User: The target is a putative nickel-responsive regulator from bacteria.

Target sequence: MGELARIGVAIDEELLKRFDTLNEKRGYTNRSEAFRDLIRDALIQESTMSPESPVVGALTLVYDHHVRMLSDKLTEIQHDHHEEIVSTLHVHLDHDHCLEVLVLRGQCGSVQKIADRLISTKGVQHGRLTLTAAG

Starting minibinder sequence: GPAKIKVRVTINLSDGEDEEFKKLFRDGMEELAEEVEQFEVDDPEKLVELAEFLASKAIRILLPAIRRARRRRRSQ

Advisor: All structures and binding outcomes here are computed estimates that only experiments could confirm.

User: Binder M29, in helix 1, packs against target V103. What would you anticipate from M29→D?

Advisor: A large predicted decline. The design has no reliable docked pose, so its contacts cannot be described. Putting a charge against a hydrophobic valine is probably costly, since aspartate must give up water with no partner to compensate.

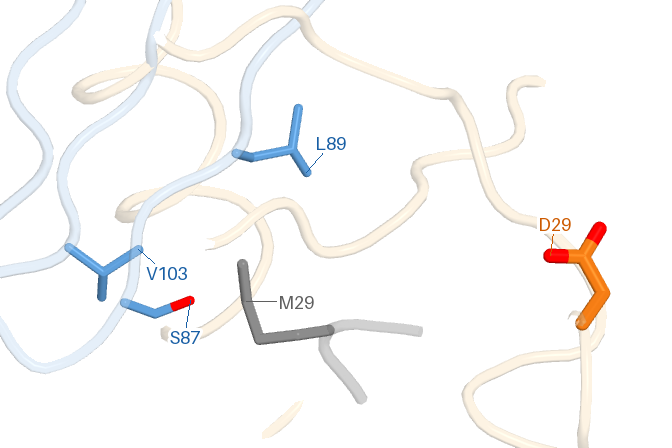
M29→D overlaid on the earlier pose near target S87, L89 and V103, with the old side chain gray, the new one orange and target residues blue. Here and below, any dashes link polar atoms that lie close in one sampled model; the text counts only contacts that most of the models share.

User: Binder F21, also in helix 1, rests against target R105. Does F21→L damage the interface?

Advisor: Yes, predicted binding suffers. Leucine makes no steady target contact, and binder F25 loses target S87 and V103, although a few contacts form elsewhere. The aromatic ring may offer the arginine a broader surface while supporting its own neighbours. The starting design stays.

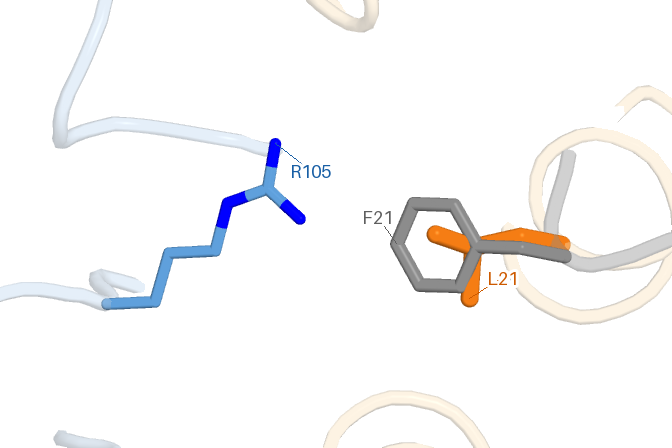
F21→L beside target R105.

User: Binder loop residue L13 packs on target V86, while A55 in helix 2 grazes target A58, T60 and T130. Is L13→Y/A55→V tighter, looser or the same?

Advisor: Much looser, by prediction. Y13 has no steady contact, V55 packs against target A58 and T130, and binder M29 loses target V103. Either larger side chain could be disturbing the fit, but their effects cannot be separated.

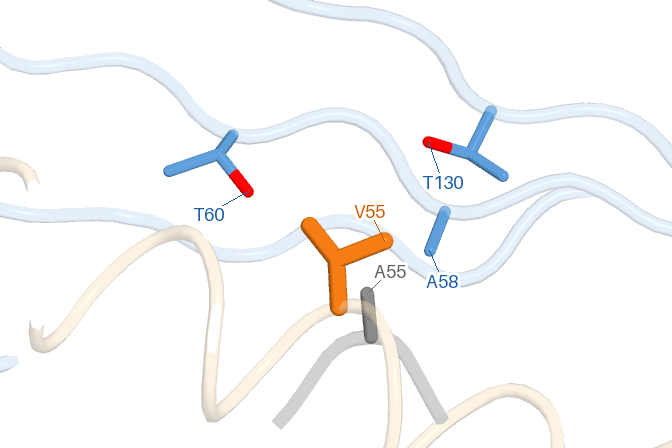
A55→V beside target A58, T60 and T130.

User: Binder R70, in helix 2, hydrogen-bonds to the backbone of target A134. Does the R70→Q design hold on as well?

Advisor: No, it is predicted to hold less well. Glutamine touches A134 without the hydrogen bond, perhaps because it is shorter and uncharged. Binder T10 also loses its hydrogen bond to target S87, so the cost may be spread across the interface.

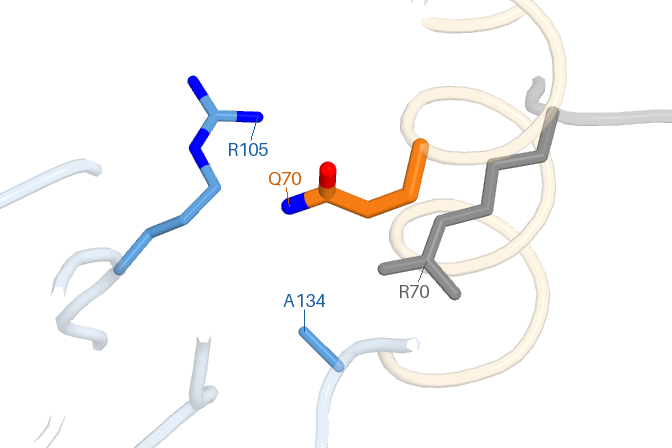
R70→Q near target R105 and A134, with the old binder overlaid on the new pose.

User: Binder I5, in the loop before strand 1, only brushes target V91 and H92. What do you expect from I5→L?

Advisor: A predicted improvement. Leucine packs against target V91 and L93. It branches farther from the backbone than isoleucine, which probably helps it reach this hydrophobic patch. This becomes the best design so far, and L5 carries forward.

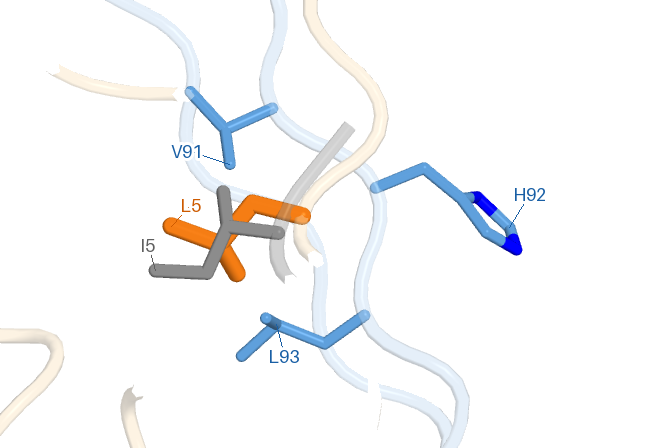
I5→L beside target V91, H92 and L93.

User: In binder helix 2, P44 has no steady target contact and I66 lightly touches target V56 and R105. Does P44→S/I66→Q harm the interface?

Advisor: No, predicted binding holds about level. S44 stays off the target and Q66 only skims the same two residues. Neither position contributes much contact before or after, which may explain the tolerance. Neither mutation is kept.

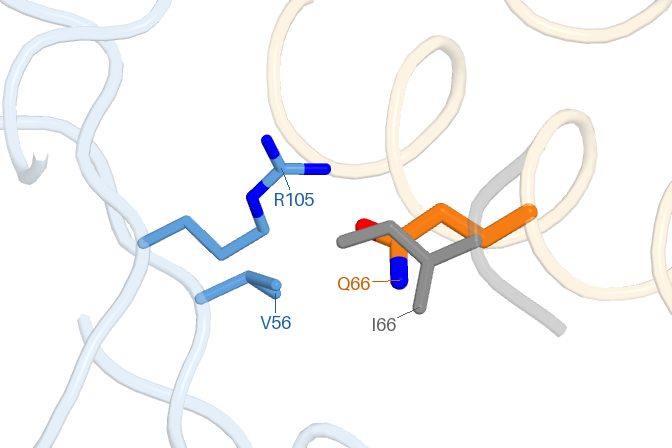
I66→Q beside target V56 and R105.

User: Binder L5 sits against target V91 and L93, and I11 in strand 1 grazes target V86 and S87. What is your verdict on L5→D/I11→V?

Advisor: Far looser in the prediction. D5 merely brushes target H92. V11 packs on target S87, but binder V9 loses target L89 and binder T10 loses its hydrogen bond to S87. Replacing hydrophobic packing with a charge is a plausible cause, though I11→V may contribute.

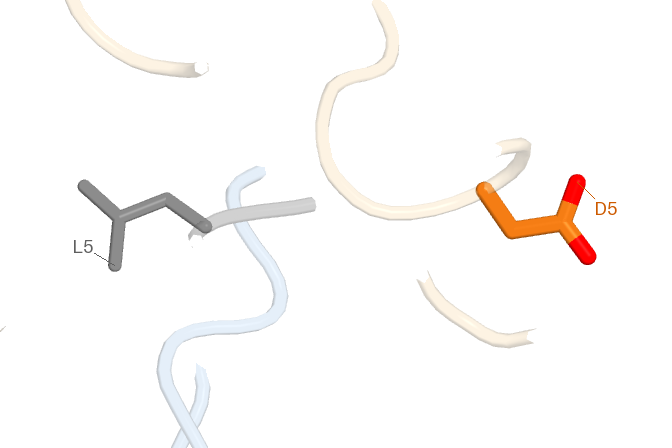
L5→D, with the old binder overlaid on the new pose.

User: In helix 2, binder A51 packs on target T60, and I66 has slight contact with target V56 and R105. Does A51→S/I66→M hold on as well?

Advisor: Yes, and it is predicted to hold even better. M66 packs against both V56 and R105, while S51 only grazes target T60, V62 and L99. Methionine's long, flexible chain may bridge the valine and the arginine's hydrocarbon stem, but neither mutation is tested alone. Binder R70 loses its hydrogen bond to target A134, so that bond appears dispensable here. Both mutations join L5 in the best design so far.

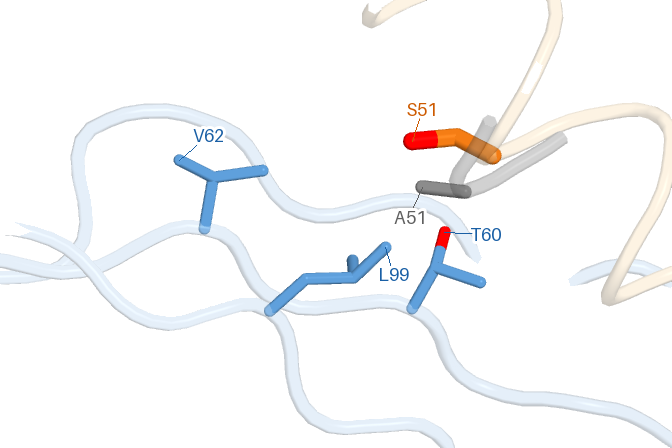
A51→S beside target T60, V62 and L99.

User: Binder L13 contacts target V86, and L50 in helix 2 contacts target L99. What would you anticipate from L13→K/L50→Y?

Advisor: A steep predicted decline. K13 makes no steady contact, while Y50 still packs on L99. Binder V9, L32 and L54 all lose target L89, despite new contacts with target H126 and R128. Lysine may suit the valine poorly, or the bulky tyrosine may shift the hydrophobic cluster around L89.

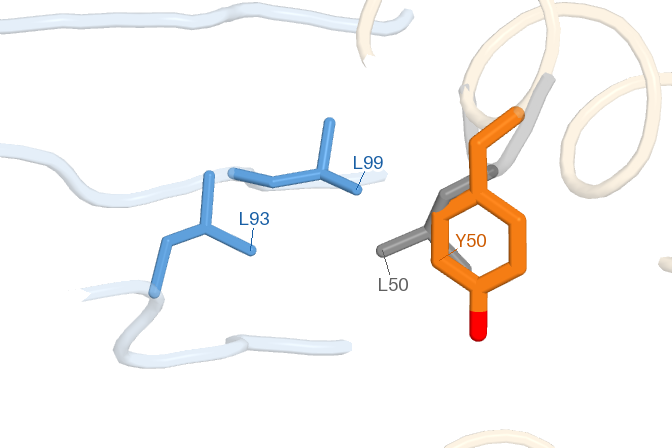
L50→Y beside target L93 and L99.

User: Binder N12, just after strand 1, hydrogen-bonds to the backbone of target I85, pairs backbone to backbone with target V86, and packs on it. Is N12→L damaging?

Advisor: No, predicted binding is about the same. Leucine gives up the I85 hydrogen bond but keeps the backbone pairing and packs against target Q78, I85 and V86. The extra packing probably offsets the lost bond. N12 stays.

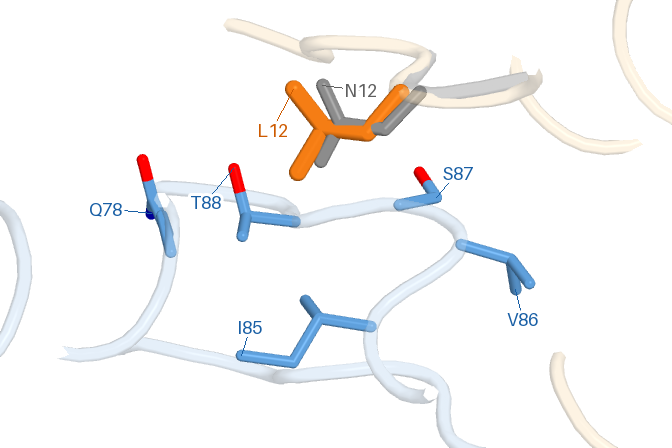
N12→L among target Q78, I85, V86, S87 and T88.

User: Binder V9 in strand 1 packs on target L89, and binder A58 in helix 2 on target V103. Tighter, looser or the same for V9→L/A58→M?

Advisor: Looser, by prediction. L9 keeps L89, and M58 reaches target L89, V101 and V103. However, binder L13 loses target V86, binder L32 loses L89, and binder T10 loses its hydrogen bond to target S87. The added bulk may push neighbours away, though this pair alone cannot show which mutation matters.

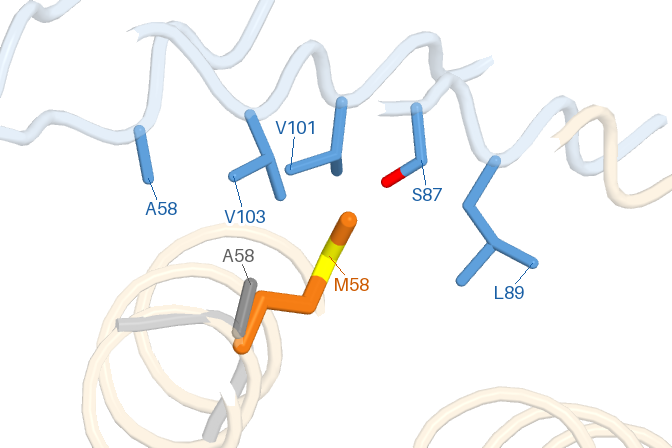
Binder A58→M among target A58, S87, L89, V101 and V103.

User: Binder loop residue E17 forms a salt bridge with target R105, and L32 in helix 1 packs on target L89. Does E17→R/L32→T keep its grip?

Advisor: No, its predicted hold is much weaker. R17 puts a positive charge close to R105, and T32 has no steady target contact. Charge repulsion and lost hydrophobic packing are both plausible causes, and their shares are unknown.

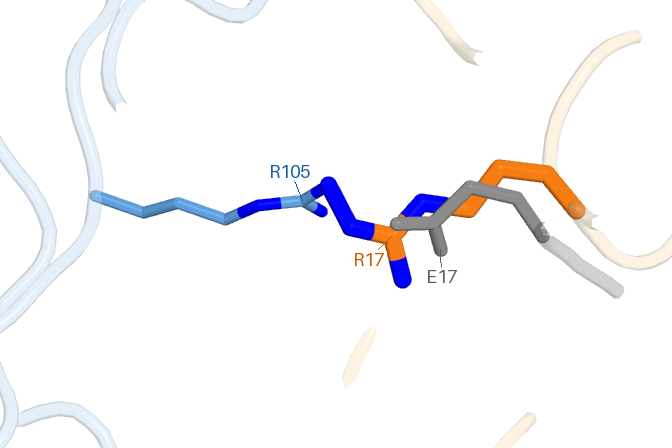
E17→R beside target R105.

User: Binder L62, in helix 2, packs against target V56, V86 and V103. What outcome would you expect from L62→D?

Advisor: A large predicted decline. Aspartate still touches V56 and V103 and gains a salt bridge with target R105, but loses V86. The salt bridge probably cannot repay the cost of placing a charge among valines that suit leucine well.

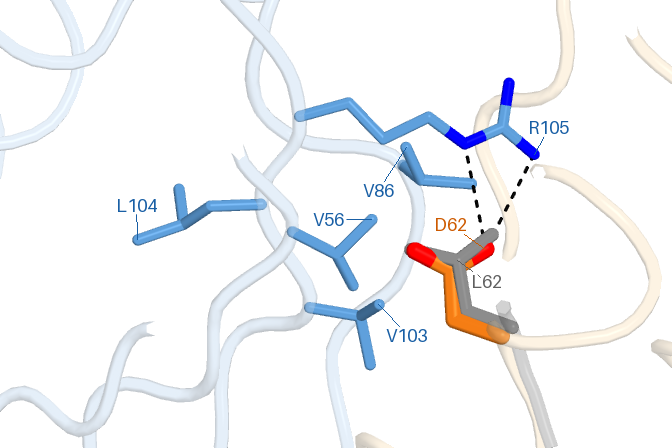
L62→D among target V56, V86, V103, L104 and R105.

User: Binder K6, in strand 1, makes a backbone hydrogen bond with target H92. Does K6→R hurt the interface?

Advisor: No, binding is expected to hold. Arginine keeps the same bond. Because it runs between backbones, exchanging one long, positive side chain for another likely matters little. K6 stays.

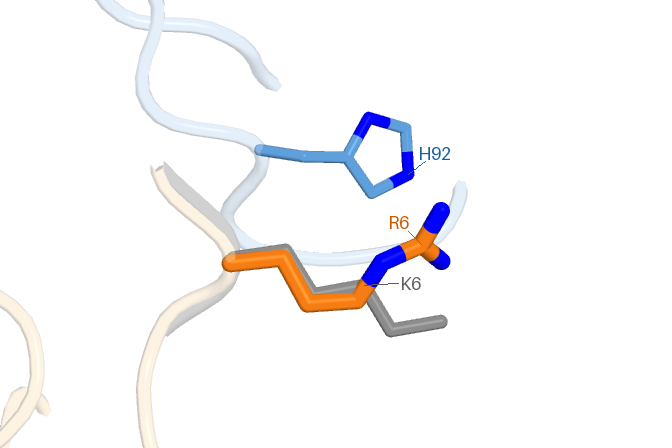
K6→R beside target H92.

User: What is your verdict on V9→L alone, where the binder's valine packs on target L89?

Advisor: About the same predicted binding. Leucine maintains the hydrophobic contact, although binder L32 loses L89. This suggests that the decline with V9→L/A58→M comes from the methionine, alone or combined with L9. V9 stays.

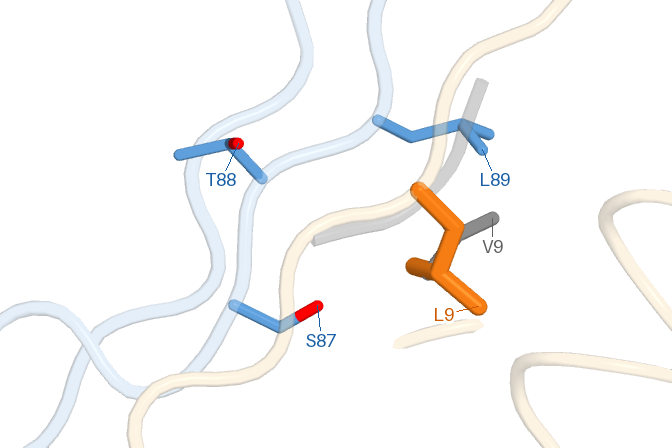
V9→L beside target S87, T88 and L89.

User: Binder L13 lies against target V86. Does the L13→I design hold on as well?

Advisor: Yes, about as well in the prediction. Isoleucine only grazes V86, so close packing here seems unnecessary. Keeping a similar size and hydrophobicity may be enough, though tyrosine and lysine appear only in pairs and give no clean comparison. L13 stays.

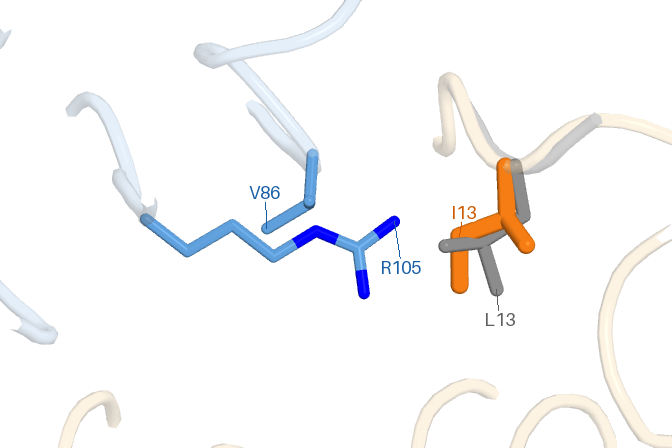
L13→I near target V86 and R105.

User: Binder F25, in helix 1, packs against target V86, S87 and V103. What would you anticipate from F25→L?

Advisor: Essentially no predicted change. Leucine retains only V86, but binder M29 picks up S87, which may partly compensate. A smaller hydrophobic side chain appears sufficient, and the mutation is not kept.

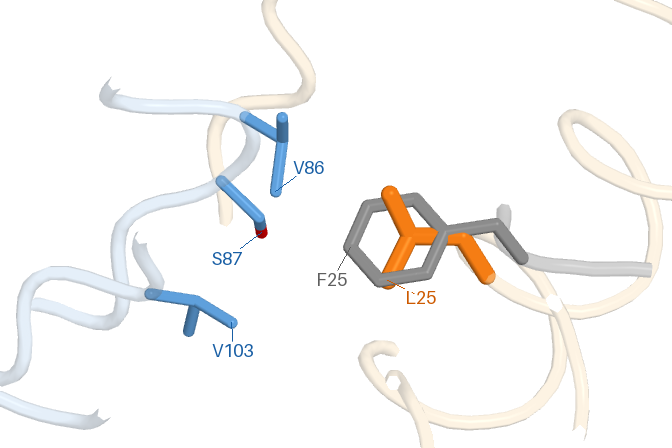
F25→L beside target V86, S87 and V103.

User: Which design is best overall, and what does this target want from a binder?

Advisor: The best carries I5→L/A51→S/I66→M. Its predicted binding is far better than the starting design's, and its interface is modelled with confidence.

Final sequence: GPAKLKVRVTINLSDGEDEEFKKLFRDGMEELAEEVEQFEVDDPEKLVELSEFLASKAIRILLPAMRRARRRRRSQ

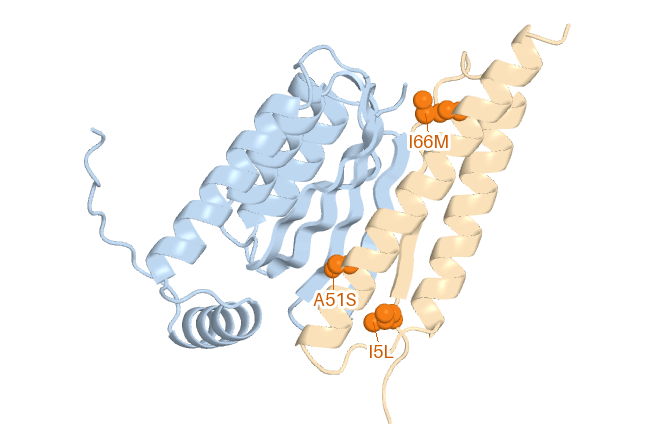
The final complex, with the target pale blue, the binder pale orange and side chains that differ from the start as orange spheres.

The predictions favor a binder that pairs a strand with the target's sheet and covers the adjoining hydrophobic face. Binder K6, R8, T10 and N12 make backbone hydrogen bonds with target H92, H90, T88 and V86, respectively. Side chains have some freedom here, with arginine tolerated at 6 and leucine at 12.

On the hydrophobic face, the predictions favor leucine at binder position 5 against target V91 and L93, methionine at 29 against target L89 and V103, and leucine at 62 among target V56, V86 and V103. Binder V7, V9, L32 and L54 also cover target L89. Leucine is tolerated at binder positions 9 and 25, and isoleucine at 13.

Near target R105, the favored design has binder E17 for a salt bridge and M66 for packing, the latter supported only together with S51. Binder F21 and R70 fare better than leucine and glutamine, respectively, although neither keeps its original contact in the final model.

The clearest thing to avoid is aspartate at binder position 29 or 62, even when it gains a salt bridge. Paired mutations also suggest caution with charge at 5 or 13, positive charge at 17, a small polar residue at 32, and extra bulk at 13, 50, 55 or 58.